User: The target is the Leptospira nucleoid-associated protein CH371_09985: MFGGKSLDNLKQMNQMRVRMKRLEKELESLSFEGKSKNDLVVCIADGKQVVQEIKIEDSLLAKNDKKLLQKSIKQAVNQAMEAAQKVAEEKMGEFRELLS

The starting nanobody is: QVQLQESGGGLVQAGGSLRLSCAASGTTIGTYGMGWYRQAPGKQREWVAGISSSGRTNYADFVKGRFTISRDNAKNTVFLQMNSLKPEDTAVYYCNRLVFGRGFPRDPWGKGTQVTVSS

Predicted structure:
Amino acid sequence: MFGGKSLDNLKQMNQMRVRMKRLEKELESLSFEGKSKNDLVVCIADGKQVVQEIKIEDSLLAKNDKKLLQKSIKQAVNQAMEAAQKVAEEKMGEFRELLS
Amino acid sequence: QVQLQESGGGLVQAGGSLRLSCAASGTTIGTYGMGWYRQAPGKQREWVAGISSSGRTNYADFVKGRFTISRDNAKNTVFLQMNSLKPEDTAVYYCNRLVFGRGFPRDPWGKGTQVTVSS
């Protein structure tokens, strides 16, 4: 029987391809949050790493401290982007291991 | 603590429709991605549909245009309109926030809502 093992391998590869595509679509719907120190700023980004919202505590605005505000926004945004990169790498890395 | 309450399931004949609802309390969900998942007996929970905070929707390949996810942020609620139902869609359906980040623990799953599709 030609291709018996090759047919089983092709079925397995096709199932993995379908699961990979589904995972990519799921990832596009995810949200990624980052917070500044003391939770003064929260950034929410989507799976394409586009910032969707920045929430700033009123207490931070009341401090009238431009440098702290800028630092807090930077921290929150960078954490959200890091979360997006890590989750994408973790979920896609599972399929790379299966292919190796 | 965030709580998610699924409803709208039931028994329906193949080809029928159901509209699932997911009401959230303990947090405002409008700034988060939300998703629907399902779990049939003896199978792992699988992602069905997602809607991002910006309103962008995505669906698992098996949905094939039959389901529509939507949200009403004023009601703090997410919906799943399910049309052209098949017996293979029989499962408990769950919603959850699709949020990842350091210091943001995953929400507990709700009880879900049973969808049963008879042939």

Where do they meet?

Advisor: The binder's CDR3 pairs backbone to backbone with a target strand at Ser31 and Glu33, while its framework rests against a target helix at Arg22, Lys25 and Glu26. Numbering is sequential along each chain, not an antibody scheme. All structures and binding effects here are computed, not measured.

User: What does changing binder Phe104 to Val do?

Advisor: This CDR3 ring lies against target Lys35. Predicted affinity increases greatly, and the mutant becomes the template, the design that further replacements build on. Valine contacts target Glu33 instead, so a smaller side chain may fit better beside the strand.

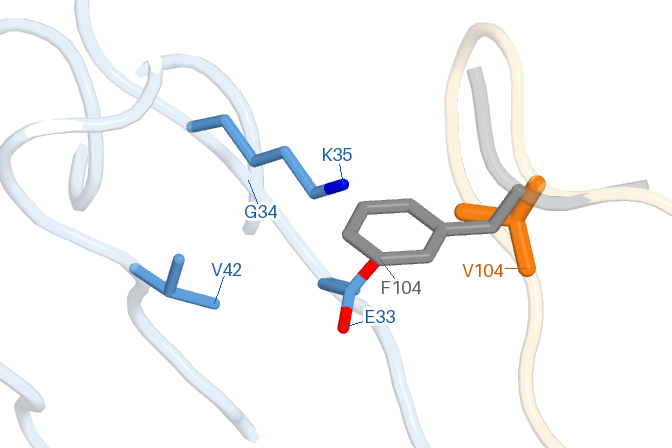
Phe104 to Val, with the old side chain gray, the new one orange, and target residues including Glu33 and Lys35 blue. These views use one predicted model apiece and draw its polar contacts as dashes; the text follows the consensus of the predictions, so the two can differ.

User: And Phe100 to Met with Arg102 to Ser?

Advisor: In CDR3, Phe100 nestles against target Leu30, Phe32 and Val87, while Arg102 grazes target Glu33 and Gln79. The calculation disfavors the pair. Methionine keeps the backbone hydrogen bonds but loses Leu30, a plausible cost. A salt bridge between binder Arg56 and target Asp46 also disappears.

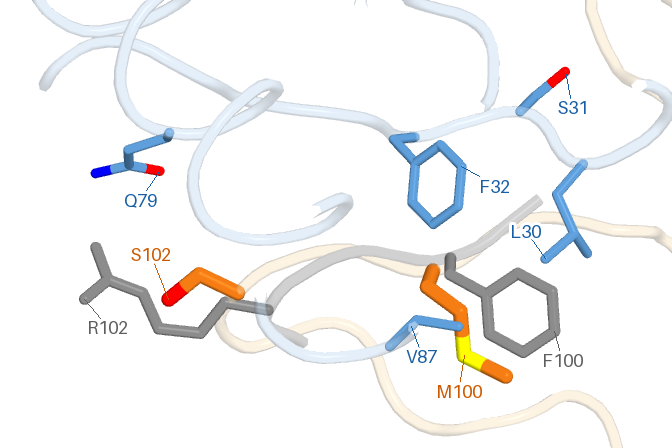
Phe100 to Met and Arg102 to Ser, near target Leu30, Phe32 and Gln79.

User: What about Asn58 to Ser with Val99 to Glu?

Advisor: Asn58, in CDR2, touches target Lys25 and hydrogen-bonds to Glu28; Val99 rests on target Ser31. This is a far poorer predicted binder, with no reliable placement. An added acid near target Glu33 may be unwelcome.

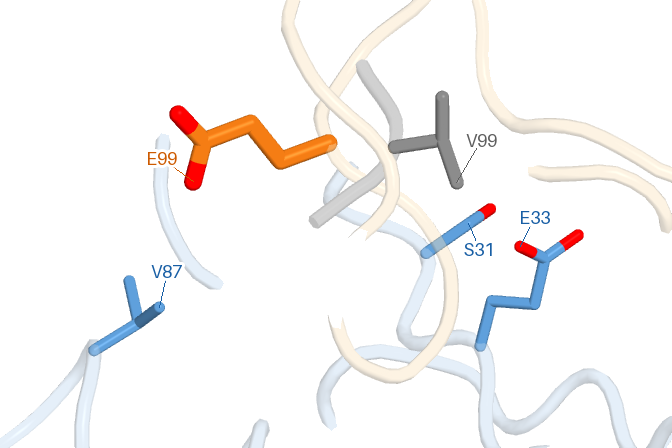
Val99 to Glu, overlaid on the template pose near target Ser31 and Glu33.

User: Suppose Tyr32 to Met, Leu98 to Gly, Phe100 to Ile and Val104 to Pro come together?

Advisor: Tyr32, in CDR1, touches target Ser31 and hydrogen-bonds to Glu33. In CDR3, Leu98 covers target Ser29 and Leu30, Phe100 the hydrophobic patch, and Val104 target Glu33. Predicted affinity decreases sharply. The backbone pairing survives, but Met32 and Pro104 lose Glu33, and neither Gly98 nor Ile100 reaches Leu30. Thinner packing probably contributes.

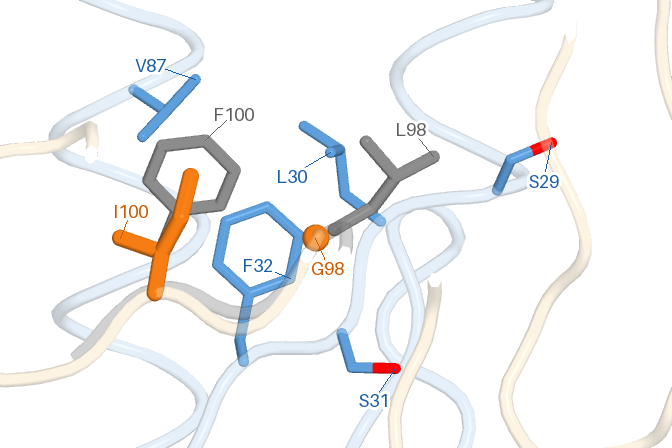
Phe100 to Ile and Leu98 to Gly, beside target Leu30, Phe32 and Val87.

User: How about Asn58 to Phe with Val104 to Ile?

Advisor: Asn58 meets target Lys25 and Glu28, and Val104 target Glu33. The pair is predicted to be harmless but no improvement, so the template stays. Phe58 lies on target Glu28 and Ser29 without a hydrogen bond, and Ile104 keeps Glu33. Binder Arg56 trades target Asp46 for Glu28, and Arg102 gains a salt bridge to target Glu82. Gains and losses may cancel.

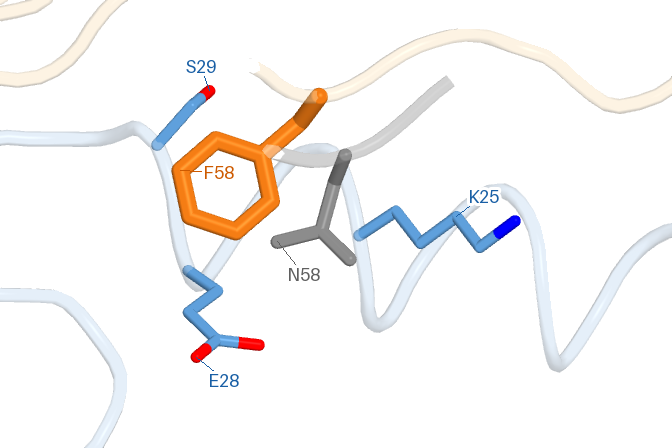
Asn58 to Phe, beside target Lys25, Glu28 and Ser29.

User: And Asn58 to Lys with Leu98 to Gly?

Advisor: Asn58 hydrogen-bonds to target Glu28, and Leu98 covers target Ser29 and Leu30. The mutant is strongly disfavored by the calculation and cannot be placed with confidence. Glycine may loosen the paired strand, though lysine could share the blame.

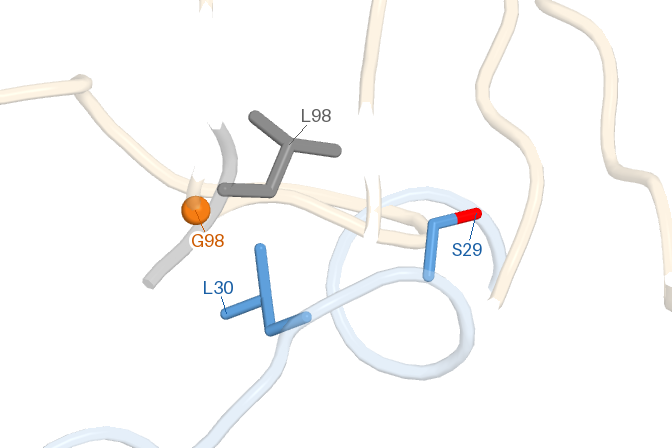
Leu98 to Gly, overlaid on the template pose by target Ser29 and Leu30.

User: What does Tyr32 to Met do alone?

Advisor: The tyrosine contacts target Ser31 and Glu33. Predicted affinity is about unchanged, and the template stays. Methionine only brushes Ser31, suggesting that the hydrogen bond to Glu33 is dispensable here.

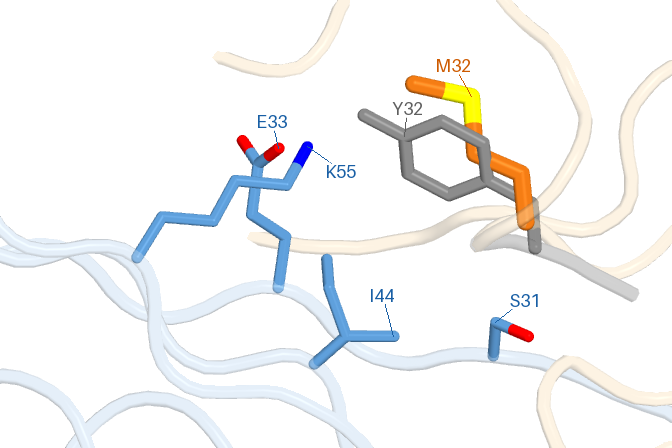
Tyr32 to Met, near target Ser31, Glu33 and Ile44.

User: What of Ile51 to Tyr with Asn58 to Tyr?

Advisor: In CDR2, Ile51 grazes target Ser29, and Asn58 meets target Lys25 and Glu28. This is a better predicted binder and becomes the template. Tyr51 makes no lasting contact, while Tyr58 spans target Lys25, Glu28 and Ser29. That broader packing may outweigh the loss of Arg56's bridge to target Asp46, although neither replacement is tested alone.

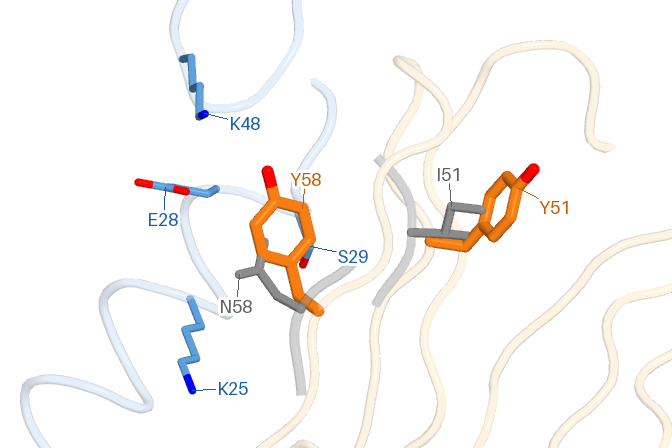
Asn58 to Tyr and Ile51 to Tyr, with target Lys25, Glu28 and Ser29.

User: How do Thr31 to Val, Tyr32 to His, Ser52 to His and Val104 to Lys fare?

Advisor: Thr31 and Tyr32 hydrogen-bond to target Glu53 and Glu33 respectively; Ser52 touches target Ser29, and Val104 target Glu33. The set is predicted to be very harmful, leaving no dependable pose. Lost hydrogen bonds or crowding by His52 are possible causes.

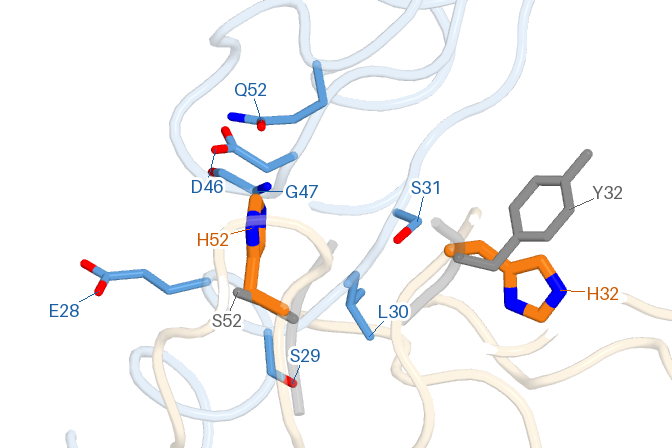
Ser52 to His and Tyr32 to His, overlaid on the template pose near target Ser29 and Ser31.

User: And Leu98 to Asp with Arg102 to Ser?

Advisor: Leu98 sits on target Ser29 and Leu30; Arg102 skims target Glu33 and Gln79. Predicted affinity decreases steeply, and the binding mode is uncertain, so no contacts explain the loss.

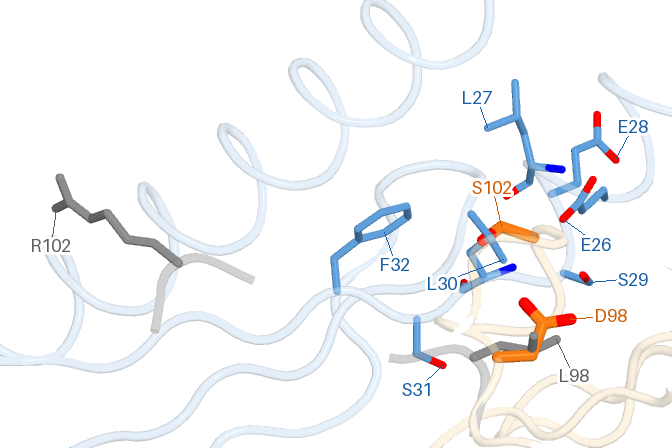
Arg102 to Ser and Leu98 to Asp, overlaid on the template pose along target Glu26 through Phe32.

User: What about Leu98 to Asp by itself?

Advisor: Besides that packing, Leu98 pairs its backbone with target Ser31. The calculation strongly disfavors the replacement and finds no convincing pose. In this template, a charge beside hydrophobic Leu30 seems hard to accommodate.

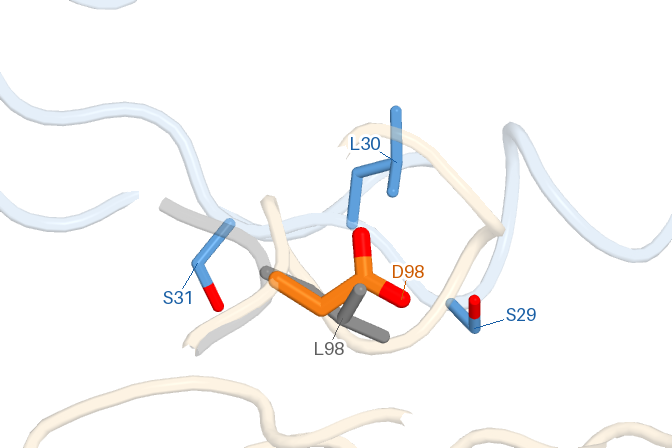
Leu98 to Asp, overlaid on the template pose by target Ser29, Leu30 and Ser31.

User: What follows from Ile29 to Arg, Tyr51 to Ile, Ser52 to Thr and Leu98 to Ile?

Advisor: The first two lack persistent contacts; Ser52 and Leu98 both touch target Ser29. The mutant is a much poorer predicted binder, without a trustworthy pose. Branching near the backbone at Thr52 or Ile98 might fit badly, but the effects cannot be separated.

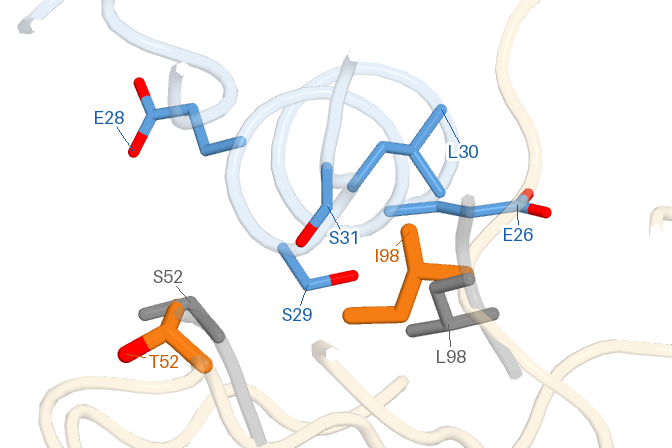
Leu98 to Ile and Ser52 to Thr, overlaid on the template pose near target Ser29 and Leu30.

User: And Leu98 to Asp with Gly101 to Arg?

Advisor: Leu98 covers target Ser29 and Leu30, while Gly101 hardly reaches target Glu33 and Ala83. The pair is predicted to be very harmful, with no settled placement. Arginine alone does not offset the aspartate.

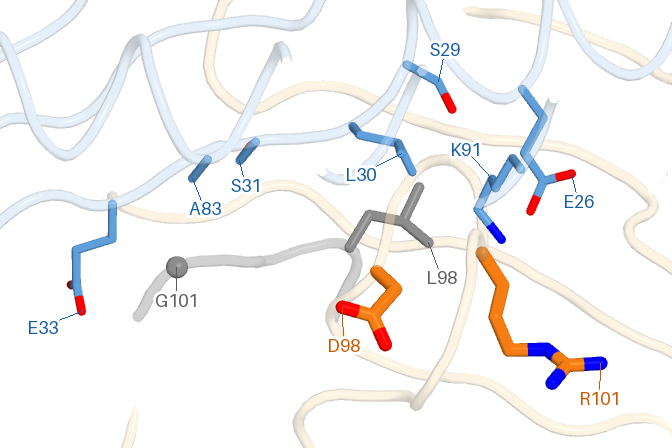
Leu98 to Asp and Gly101 to Arg, overlaid on the template pose near target Leu30, Glu33 and Ala83.

User: How about Ser52 to Ala, Leu98 to Asp, Gly101 to Arg and Arg106 to Leu?

Advisor: Ser52 touches target Ser29, Leu98 and Gly101 sit as before, and Arg106, in CDR3, has no stable target contact. The calculation favors this mutant, making it the template. Ala52 keeps Ser29, and Asp98 retains target Leu30 and the Ser31 backbone bond. Arg101 forms a salt bridge with target Glu33, despite the like charge of Lys35 nearby. Leu106 grazes Glu33, while Val104 loses it.

Since Asp98 with Arg101 is otherwise disfavored, Ala52, Leu106 or both make the difference, perhaps by letting the loops settle differently. Their contacts do not show how.

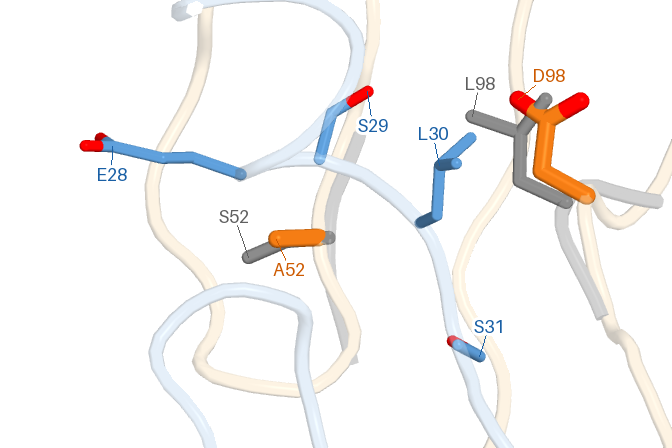
Leu98 to Asp and Ser52 to Ala, beside target Ser29, Leu30 and Ser31.

User: What does Phe100 to Leu do?

Advisor: The ring lies against target Leu30, Phe32 and Val87. Predicted affinity decreases greatly. Leucine keeps the backbone bonds but, like methionine and isoleucine, misses Leu30. The patch apparently needs the ring's reach as well as its hydrophobicity.

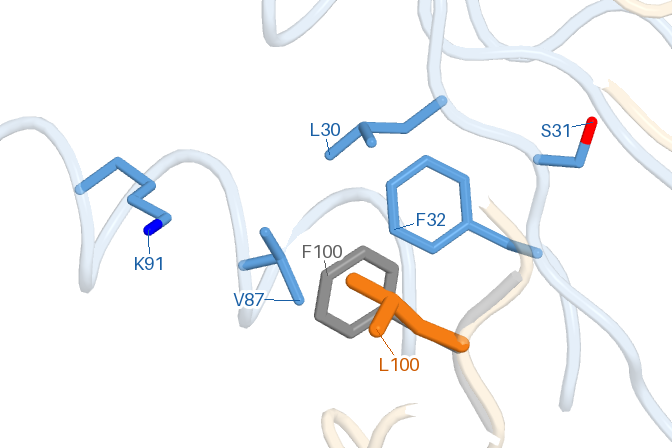
Phe100 to Leu, with target Leu30, Phe32 and Val87.

User: And Tyr32 to Ile, Arg56 to Tyr, Phe100 to Ile and Gly103 to Arg?

Advisor: Tyr32 contacts target Glu33 and Ile44, Arg56 lies near target Lys48, Phe100 fills the patch, and Gly103 skims the target helix around Val87. The calculation heavily disfavors the set and yields no reliable pose. Losing the Phe100 ring is a likely contributor.

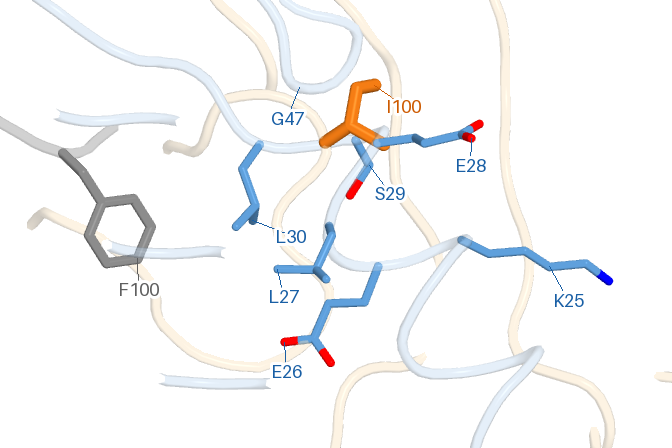
Phe100 to Ile, overlaid on the template pose, with target Lys25 through Leu30.

User: What about Tyr58 to Gln with Leu106 to Ala?

Advisor: Tyr58 spans target Lys25, Glu28 and Ser29, hydrogen-bonding to Glu28; Leu106 brushes target Glu33. This is a far poorer predicted binder. Gln58 keeps only Ser29, and Ala106 has no steady contact. The pose shifts, separating binder Thr31 from target Glu53 and binder Ser53 from target Gln52. The tyrosine may help orient the binder, though losing Leu106 could also matter.

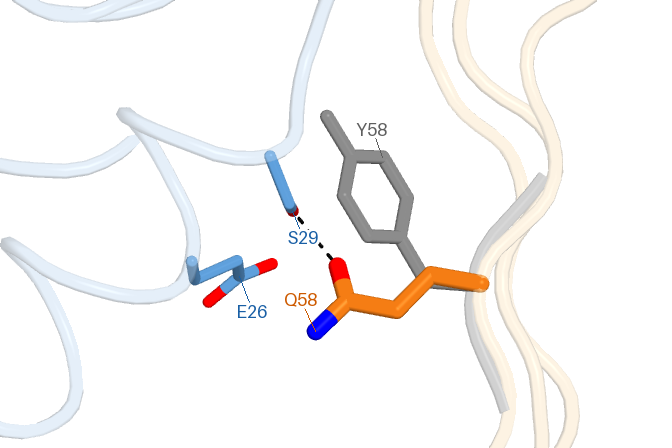
Tyr58 to Gln, with the template overlaid on the new pose, near target Glu26 and Ser29.

User: Which design comes out best, and what does this target want?

Advisor: The best is the template carrying Tyr51, Ala52, Tyr58, Asp98, Arg101, Val104 and Leu106, a far better predicted binder than the start: QVQLQESGGGLVQAGGSLRLSCAASGTTIGTYGMGWYRQAPGKQREWVAGYASSGRTYYADFVKGRFTISRDNAKNTVFLQMNSLKPEDTAVYYCNRDVFRRGVPLDPWGKGTQVTVSS

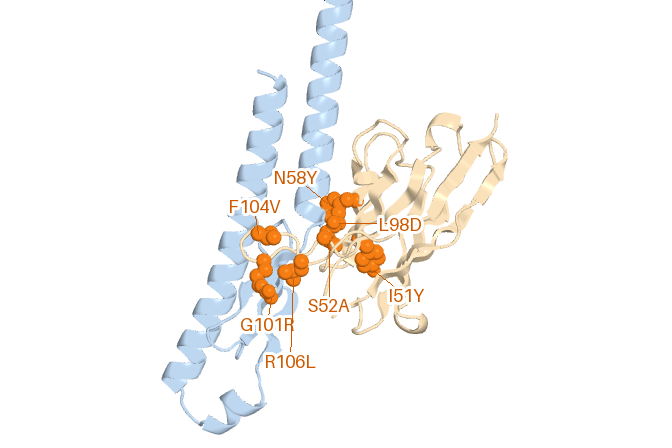
The whole final complex, target pale blue and binder pale orange, with side chains that differ from the start as orange spheres.

The predictions favor a CDR3 whose positions 98 and 100 pair with the target strand, with Phe100 spanning target Leu30, Phe32 and Val87. They also favor designs with tyrosine at 58, across target Lys25, Glu28 and Ser29, and valine over phenylalanine at 104. Framework Trp47, Asp61 and Phe62, never varied, meet the target helix around Arg22.

Binder position 98 depends on its surroundings: aspartate there, with Arg101 reaching target Glu33, is favored only in the mutant that also has Ala52 and Leu106, so those four are best kept together. The predictions argue against nonaromatic side chains at 100 and, less certainly, against glycine at 98, an acid at 99 or added bulk at 52.